Side-chain replacements in a nanobody designed against HupF

The surface covered by the binder consisted of two loop segments and neighbouring strands of the hydrogenase assembly protein HupF from Desulfobulbaceae, and it presented a mixture of charged and nonpolar side chains. All structures and binding effects described here came from computation, and none was measured.

The target sequence, which may be one domain of the protein, was: MCLAIPLQVRDLKYEEEGAEPSVAVVAGAGISKEIRLDMVDRLPEPGEYVIVHAGFAIHTLSAEEAEQNLGLLRAMAESLAKAGQLPEILPE

The starting binder, a 118-residue nanobody, was: EVQLVESGGGLVQPGGSLRLSCAASDYTSSTQRWGWYRQAPGKGREFVAAIRIGGDTSYADSVKGRFTISRDNSKNTVYLQMNSLRAEDTAVYYCAALVLGEYPEKYWGQGTQVTVSS

Residues were numbered sequentially along each chain, without an antibody numbering scheme. Every replacement was made in the binder, and each variant was compared with the parent sequence, meaning the best design up to that point. The starting design could not be placed on the target with confidence.

The first variant changed Tyr103 to Gly in CDR3, and the predicted effect was positive. The binder now adopted a well-defined position, although Gly103 itself made no persistent contact with the target. The benefit was therefore probably indirect: removing a bulky ring, or allowing more backbone freedom, may have let the loop settle against the surface. This variant became the parent sequence.

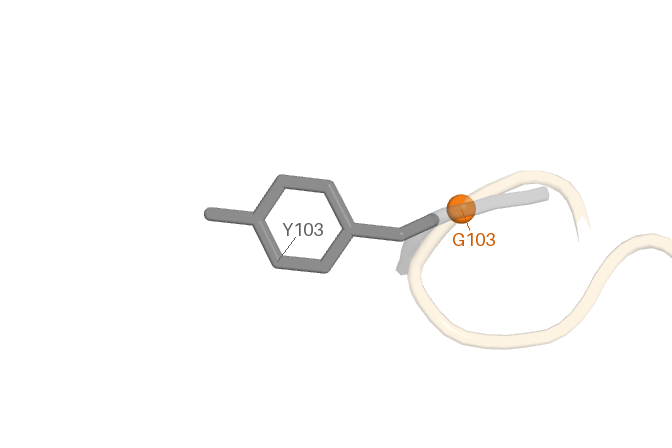
Tyr103 to Gly, with no target residue near enough to be drawn; close-ups show the old side chain in gray, the new one in orange and target residues in blue. Throughout, dashed lines are the polar contacts of just the one model drawn; the text counts only contacts that most of the models share.

Changing Val99 to Leu, also in CDR3, lowered predicted affinity. Valine had only grazed target Met39, and with leucine the placement became uncertain. So marginal a contact did not explain the loss, though the β-branched valine may have helped shape the loop. Val99 was kept.

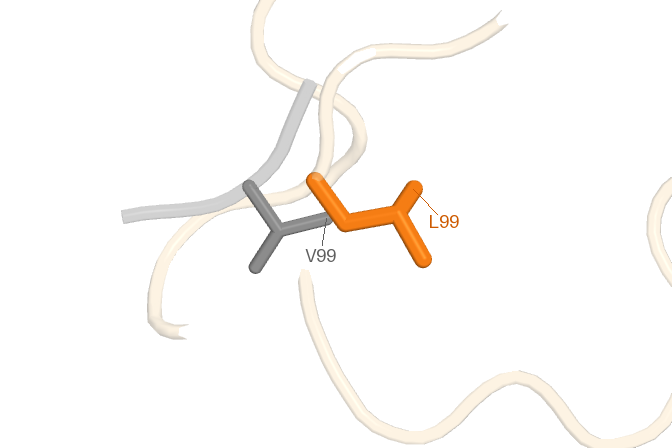
Val99 to Leu, with no target residue close enough to appear.

A variant carrying Pro104 to Ala underperformed in silico. The CDR3 proline had rested against target Met39 and Phe56, and without it no reliable binding geometry emerged. Alanine offers less nonpolar surface and restrains the backbone less, and either difference could have mattered in this parent sequence, which was left unchanged.

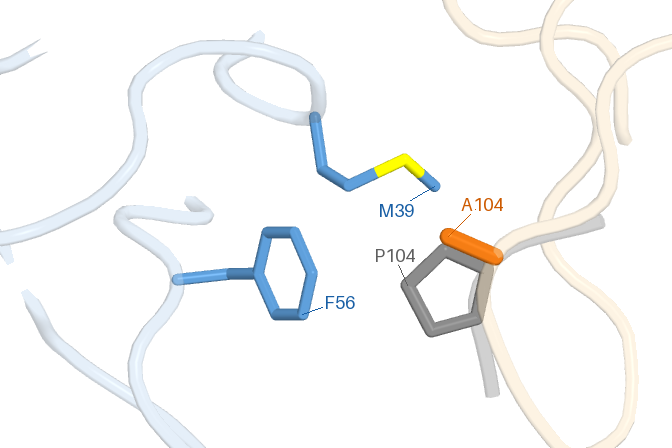
Pro104 to Ala, beside target Met39 and Phe56.

Three CDR2 replacements, Arg52 to Ile, Gly54 to Gln and Tyr59 to Lys, together had a strongly negative predicted effect. Arg52 had formed a salt bridge with target Glu20, hydrogen-bonded to the backbone of target Leu37, Asp38 and Val40, and lain against Asp41 and Leu43 in the same loop. The backbone of Gly54 had hydrogen-bonded to that of target Asp41, whereas Tyr59 had no lasting contact. The variant could not be positioned reliably and was discarded. Isoleucine can make none of arginine's polar side-chain interactions, but the individual contributions were not separable here.

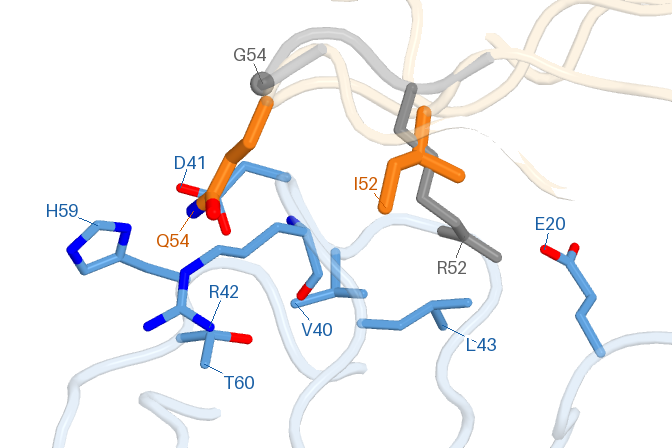
Arg52 to Ile and Gly54 to Gln, overlaid on the earlier design's pose, with target residues including Glu20 and Val40 through Leu43.

With Arg52 to Pro as the sole replacement, predicted affinity was much lower. The complex again became ill-defined. Proline removed the guanidinium group that had linked target Glu20 to the backbone of the other target loop, and it may also have distorted CDR2. The parent sequence was retained.

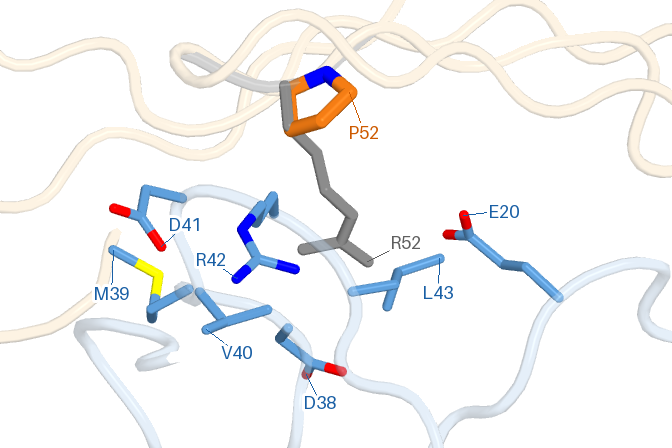
Arg52 to Pro, superimposed on the earlier design's pose, near target Glu20 and Asp38 through Leu43.

The combination of Ile53 to Asn, Tyr59 to Thr and Pro104 to Asn underperformed by a wide margin in silico. Ile53 had packed against target Asp41 and Pro104 against target Met39 and Phe56, while Tyr59 had not engaged the target consistently. No dependable placement was found. Putting polar amides at two nonpolar packing positions was a plausible cause, although no one replacement could be blamed. None was carried forward.

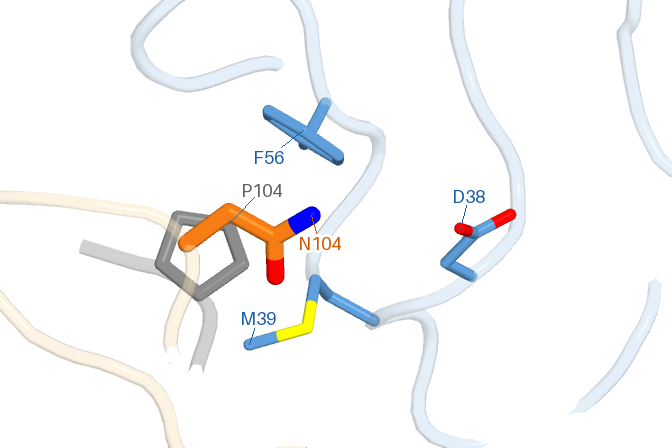
Pro104 to Asn, with target Asp38, Met39 and Phe56.

For Arg52 to Ser, the predicted effect was strongly negative. Serine can donate a hydrogen bond, but it is uncharged and too short to span target Glu20 and the backbone from Leu37 to Val40, and the binder lost its defined position. Since isoleucine, proline and serine all accompanied large losses, the likely requirement was arginine's combination of reach, charge and multiple donors. Arg52 stayed.

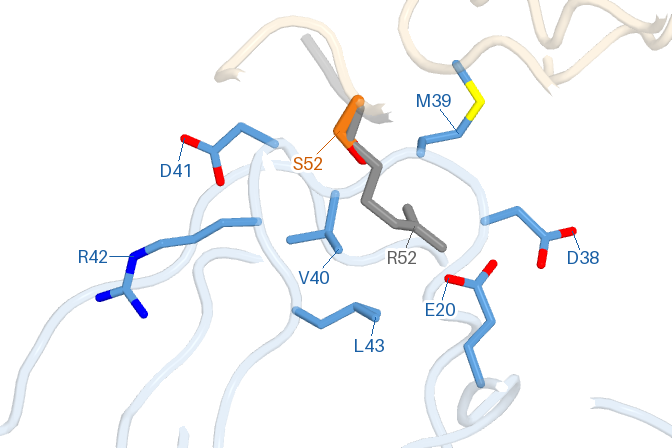
Arg52 to Ser, laid over the earlier design's pose, with target Glu20 and Asp38 through Leu43.

Replacing Asp56 to Thr and Ser58 to Gly in CDR2, along with Gly103 to Tyr, gave much lower predicted affinity. Asp56 had contacted target Arg42 and hydrogen-bonded to the backbone of target Leu43, and Ser58 had hydrogen-bonded to target Glu20. The variant had no trustworthy orientation. Glycine lacks the serine hydroxyl, but the restored Tyr103 had already been associated with uncertain placement in the starting design, so the cost of the CDR2 changes remained unknown. The variant was set aside.

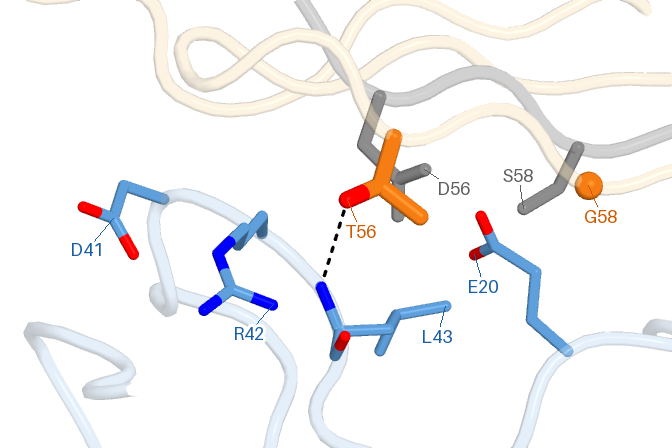
Asp56 to Thr and Ser58 to Gly, with target Glu20, Asp41, Arg42 and Leu43.

A variant with Gln32 to Arg in CDR1 and Asp56 to Gln in CDR2 outperformed the parent sequence in silico. Gln32 had simply leaned on target Met39. Arg32 kept that contact and added hydrogen bonds to the backbone of target Met39 and Ile58, a role suited to its long, donor-rich side chain. Gln56 preserved the contact with target Arg42 and the hydrogen bond to the Leu43 backbone, and also packed against Leu43. Framework Phe47 lost its contact with target Ala19. Either replacement could have supplied the gain, and both entered the parent sequence.

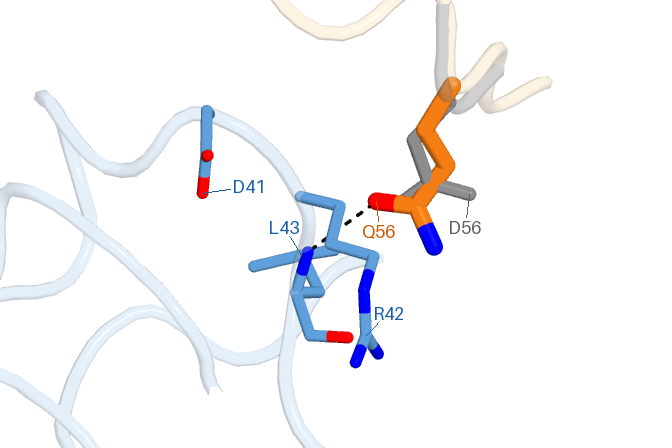
Asp56 to Gln, next to target Asp41, Arg42 and Leu43.

Predicted affinity was lower after the replacement of Ile53 to Gly. Isoleucine had lain against target Asp41, and glycine made no sustained contact. The result suggested that a hydrocarbon side chain was useful even beside an acidic residue, whether by covering surface or by steadying CDR2. Ile53 was retained.

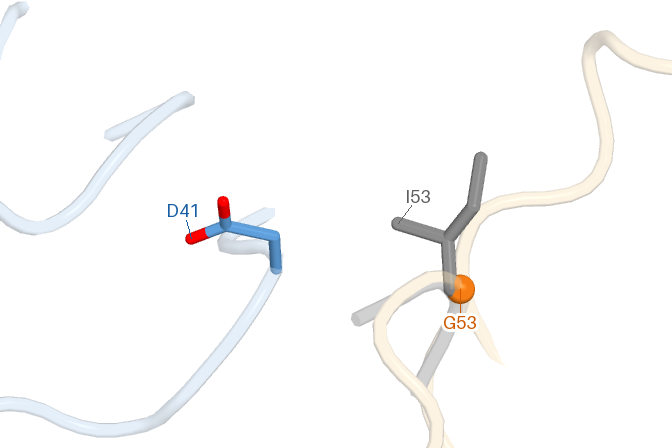
Ile53 to Gly, with target Asp41.

In CDR3, Leu98 to Phe, Leu100 to Phe and Pro104 to Ala jointly had a positive predicted effect. Leu100 had reached only target Met39, whereas Phe100 also covered His53, Phe56 and Ile58 on the target's strands, a largely nonpolar and aromatic patch well suited to a broad ring. Phe98 kept leucine's contact with target Met39 but not that with Asp38, and Ala104 kept proline's contact with target Phe56 but not that with Met39. Elsewhere, binder Phe47 regained target Ala19, and binder Arg52 lost its hydrogen bond to the target's Asp38 backbone.

The wider coverage by Phe100 was the most obvious explanation, but it was not tested alone. Ala104 had been unfavorable by itself, so its cost may have been outweighed or may have disappeared in the altered loop. All three replacements were carried forward.

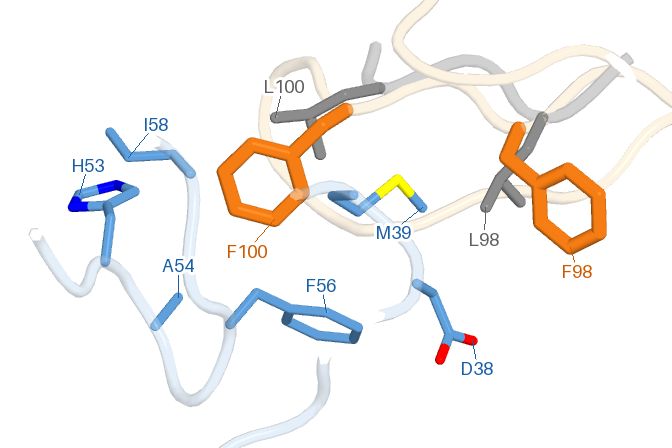
Leu100 to Phe and Leu98 to Phe, with target residues including Asp38, Met39, His53, Phe56 and Ile58.

The CDR1 replacement Arg33 to Lys raised predicted affinity. Both residues formed a salt bridge with target Glu20 and packed against target Asp38, so the direct contacts did not account for the difference. Binder Arg52 gained a contact with target Arg42 and framework Asp61 one with target Gly18, while binder Ser58 no longer packed against target Glu20. The slimmer lysine may have permitted a small adjustment while keeping a positive charge between the acidic residues. This variant became the parent sequence.

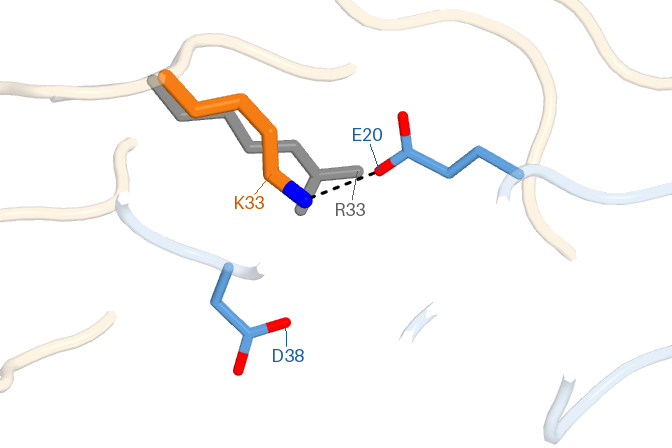
Arg33 to Lys, with target Glu20 and Asp38.

Changing Phe98 to Val produced a variant that underperformed markedly in silico. In the current parent sequence the ring lay against both Asp38 and Met39 of the target, and valine scarcely reached either. Binder Lys33 also lost its contact with target Asp38, and framework Phe47 its backbone hydrogen bond to target Glu16. New packing by binder Ser58 on target Glu20 and Ala104 on target Met39 did not compensate, nor did relief of the like-charge approach between binder Glu46 and target Glu16. As leucine had also reached this surface, side-chain length seemed important. Phe98 was kept.

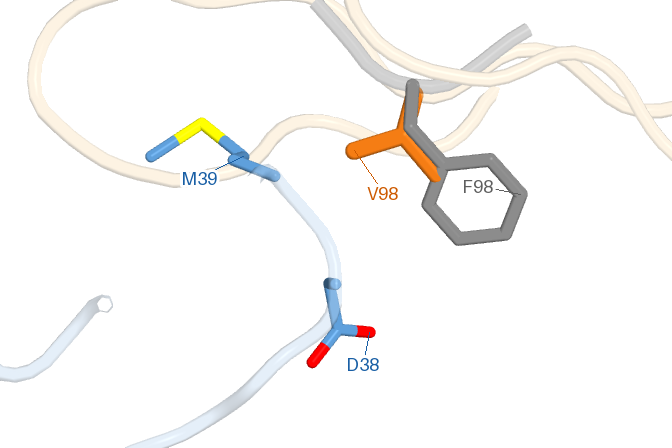
Phe98 to Val, against target Asp38 and Met39.

The predicted effect of Ala50 to Gly in CDR2 was strongly negative. Alanine had only brushed target Glu20, and glycine had no regular contact. Again, binder Lys33 lost its packing on target Asp38, and binder Glu46 and Phe47 lost their respective repulsion and hydrogen bond with target Glu16. The loss was out of proportion to the direct contact, suggesting that the methyl group supported the local structure. The replacement was not adopted.

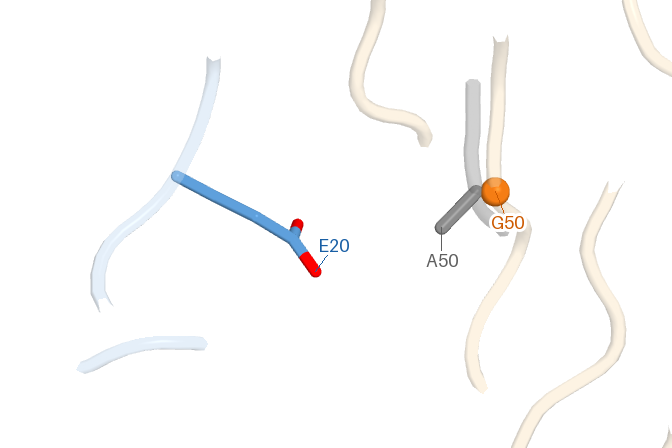
Ala50 to Gly, near target Glu20.

Predicted affinity was far lower for a variant combining Arg32 to Val, Ile53 to Tyr and Gly55 to Asn. Val32 still touched target Met39 but could not reproduce the hydrogen bonds to the target backbone at Met39 and Ile58. Neither Tyr53 nor Asn55 maintained its predecessor's contact with target Asp41, which for Gly55 had been faint, and binder Gly54 lost its backbone hydrogen bond there. Binder Lys33 and Phe98 both lost target Asp38, although Ala104 gained target Met39. The damage could not be assigned to one replacement, and the parent sequence stood.

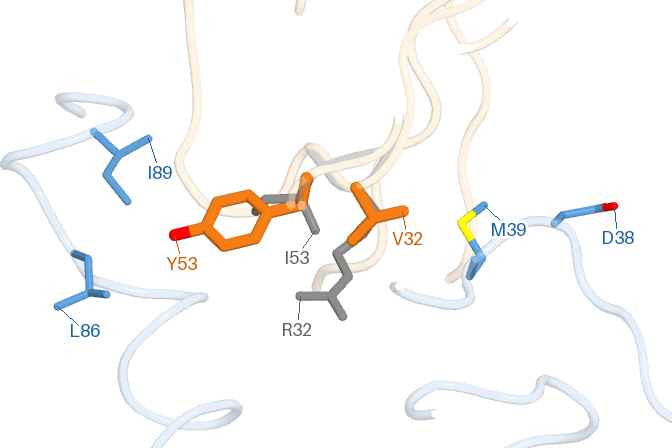
Arg32 to Val and Ile53 to Tyr, with the old binder laid onto the new pose, and target Asp38, Met39, Leu86 and Ile89.

On its own, Arg32 to Met underperformed substantially in silico. Methionine preserved the packing against target Met39 but lacked the hydrogen bonds to the backbone of target Met39 and Ile58, and no other contact changed. A long nonpolar chain was thus insufficient, and the result pointed to the guanidinium group as the valuable part of Arg32, which was retained.

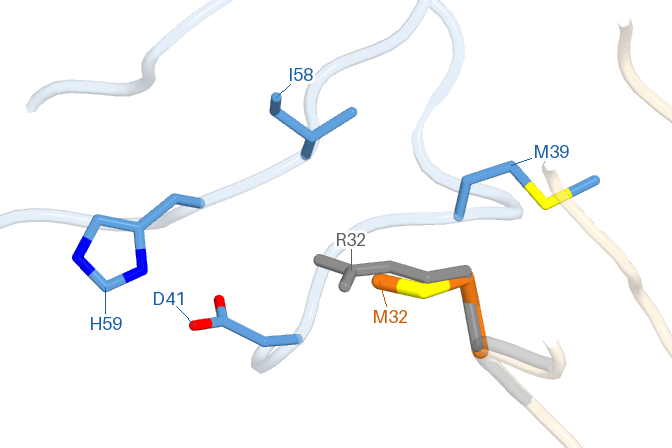
Arg32 to Met, with target Met39, Asp41, Ile58 and His59.

With Ala50 to Phe, predicted affinity was much lower. The ring made no stable target contact, losing even alanine's light touch on target Glu20. Binder Lys33 gained a salt bridge with target Asp38, while binder Arg52 lost its contact with target Arg42. These shifts did not readily explain so large a loss. Taken with the glycine result, it suggested a confined position that suited a methyl group, and Ala50 remained.

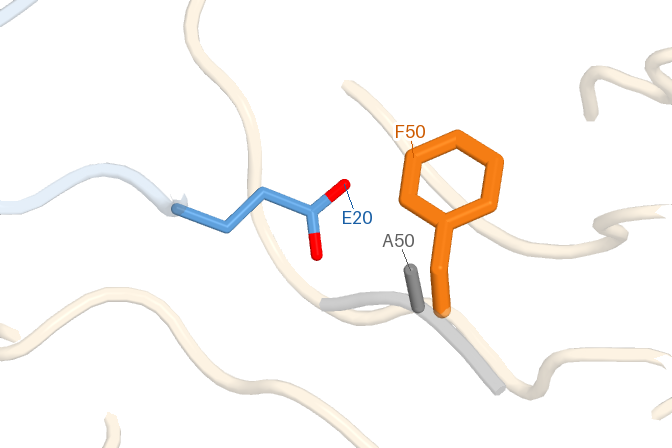
Ala50 to Phe, beside target Glu20.

The best design overall was the variant that introduced Lys33. It differed from the start by Gln32 to Arg, Arg33 to Lys, Asp56 to Gln, Leu98 to Phe, Leu100 to Phe, Tyr103 to Gly and Pro104 to Ala. It far outperformed the starting design in silico, and its interface was predicted with confidence.

Its sequence was: EVQLVESGGGLVQPGGSLRLSCAASDYTSSTRKWGWYRQAPGKGREFVAAIRIGGQTSYADSVKGRFTISRDNSKNTVYLQMNSLRAEDTAVYYCAAFVFGEGAEKYWGQGTQVTVSS

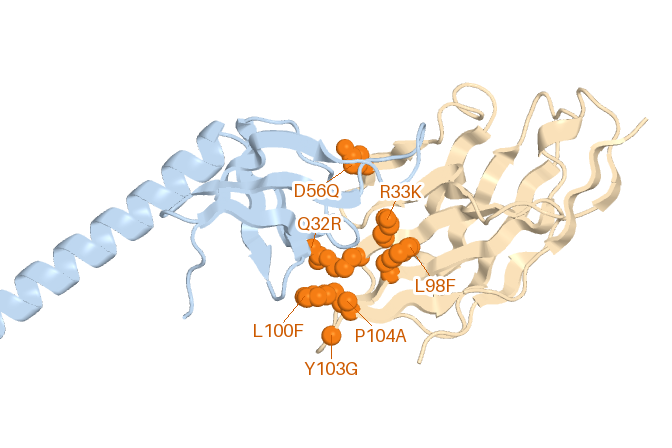
The whole final complex, with the target in pale blue, the binder in pale orange and the side chains that differ from the start as orange spheres.

The predictions favored a binder that met target Glu20 with positive charge and the exposed backbone of the Leu37 to Leu43 loop with hydrogen bonds. Binder Arg52 did both, and Arg32, which bonded to the backbone of target Met39 and Ile58, was likewise costly to replace. Lysine was preferred to arginine at binder position 33. Ile53, Gly54 and Gln56 of the binder lined the target from Asp41 to Leu43, while Ser58 and framework Phe47 and Asp61 engaged its Glu16 to Glu20 loop. Large nonpolar side chains were favored around target Met39, with binder Phe98 beside Asp38 and Phe100 extending over His53, Phe56 and Ile58, although Phe100 was never assessed separately.

The predictions disfavored giving up either interface arginine, shortening the side chain at binder position 53 or 98, and placing leucine at 99 or tyrosine at 103. They also favored alanine over both a smaller and a much larger residue at binder position 50, where, as at 103, a residue with little direct contact still influenced the modelled binding.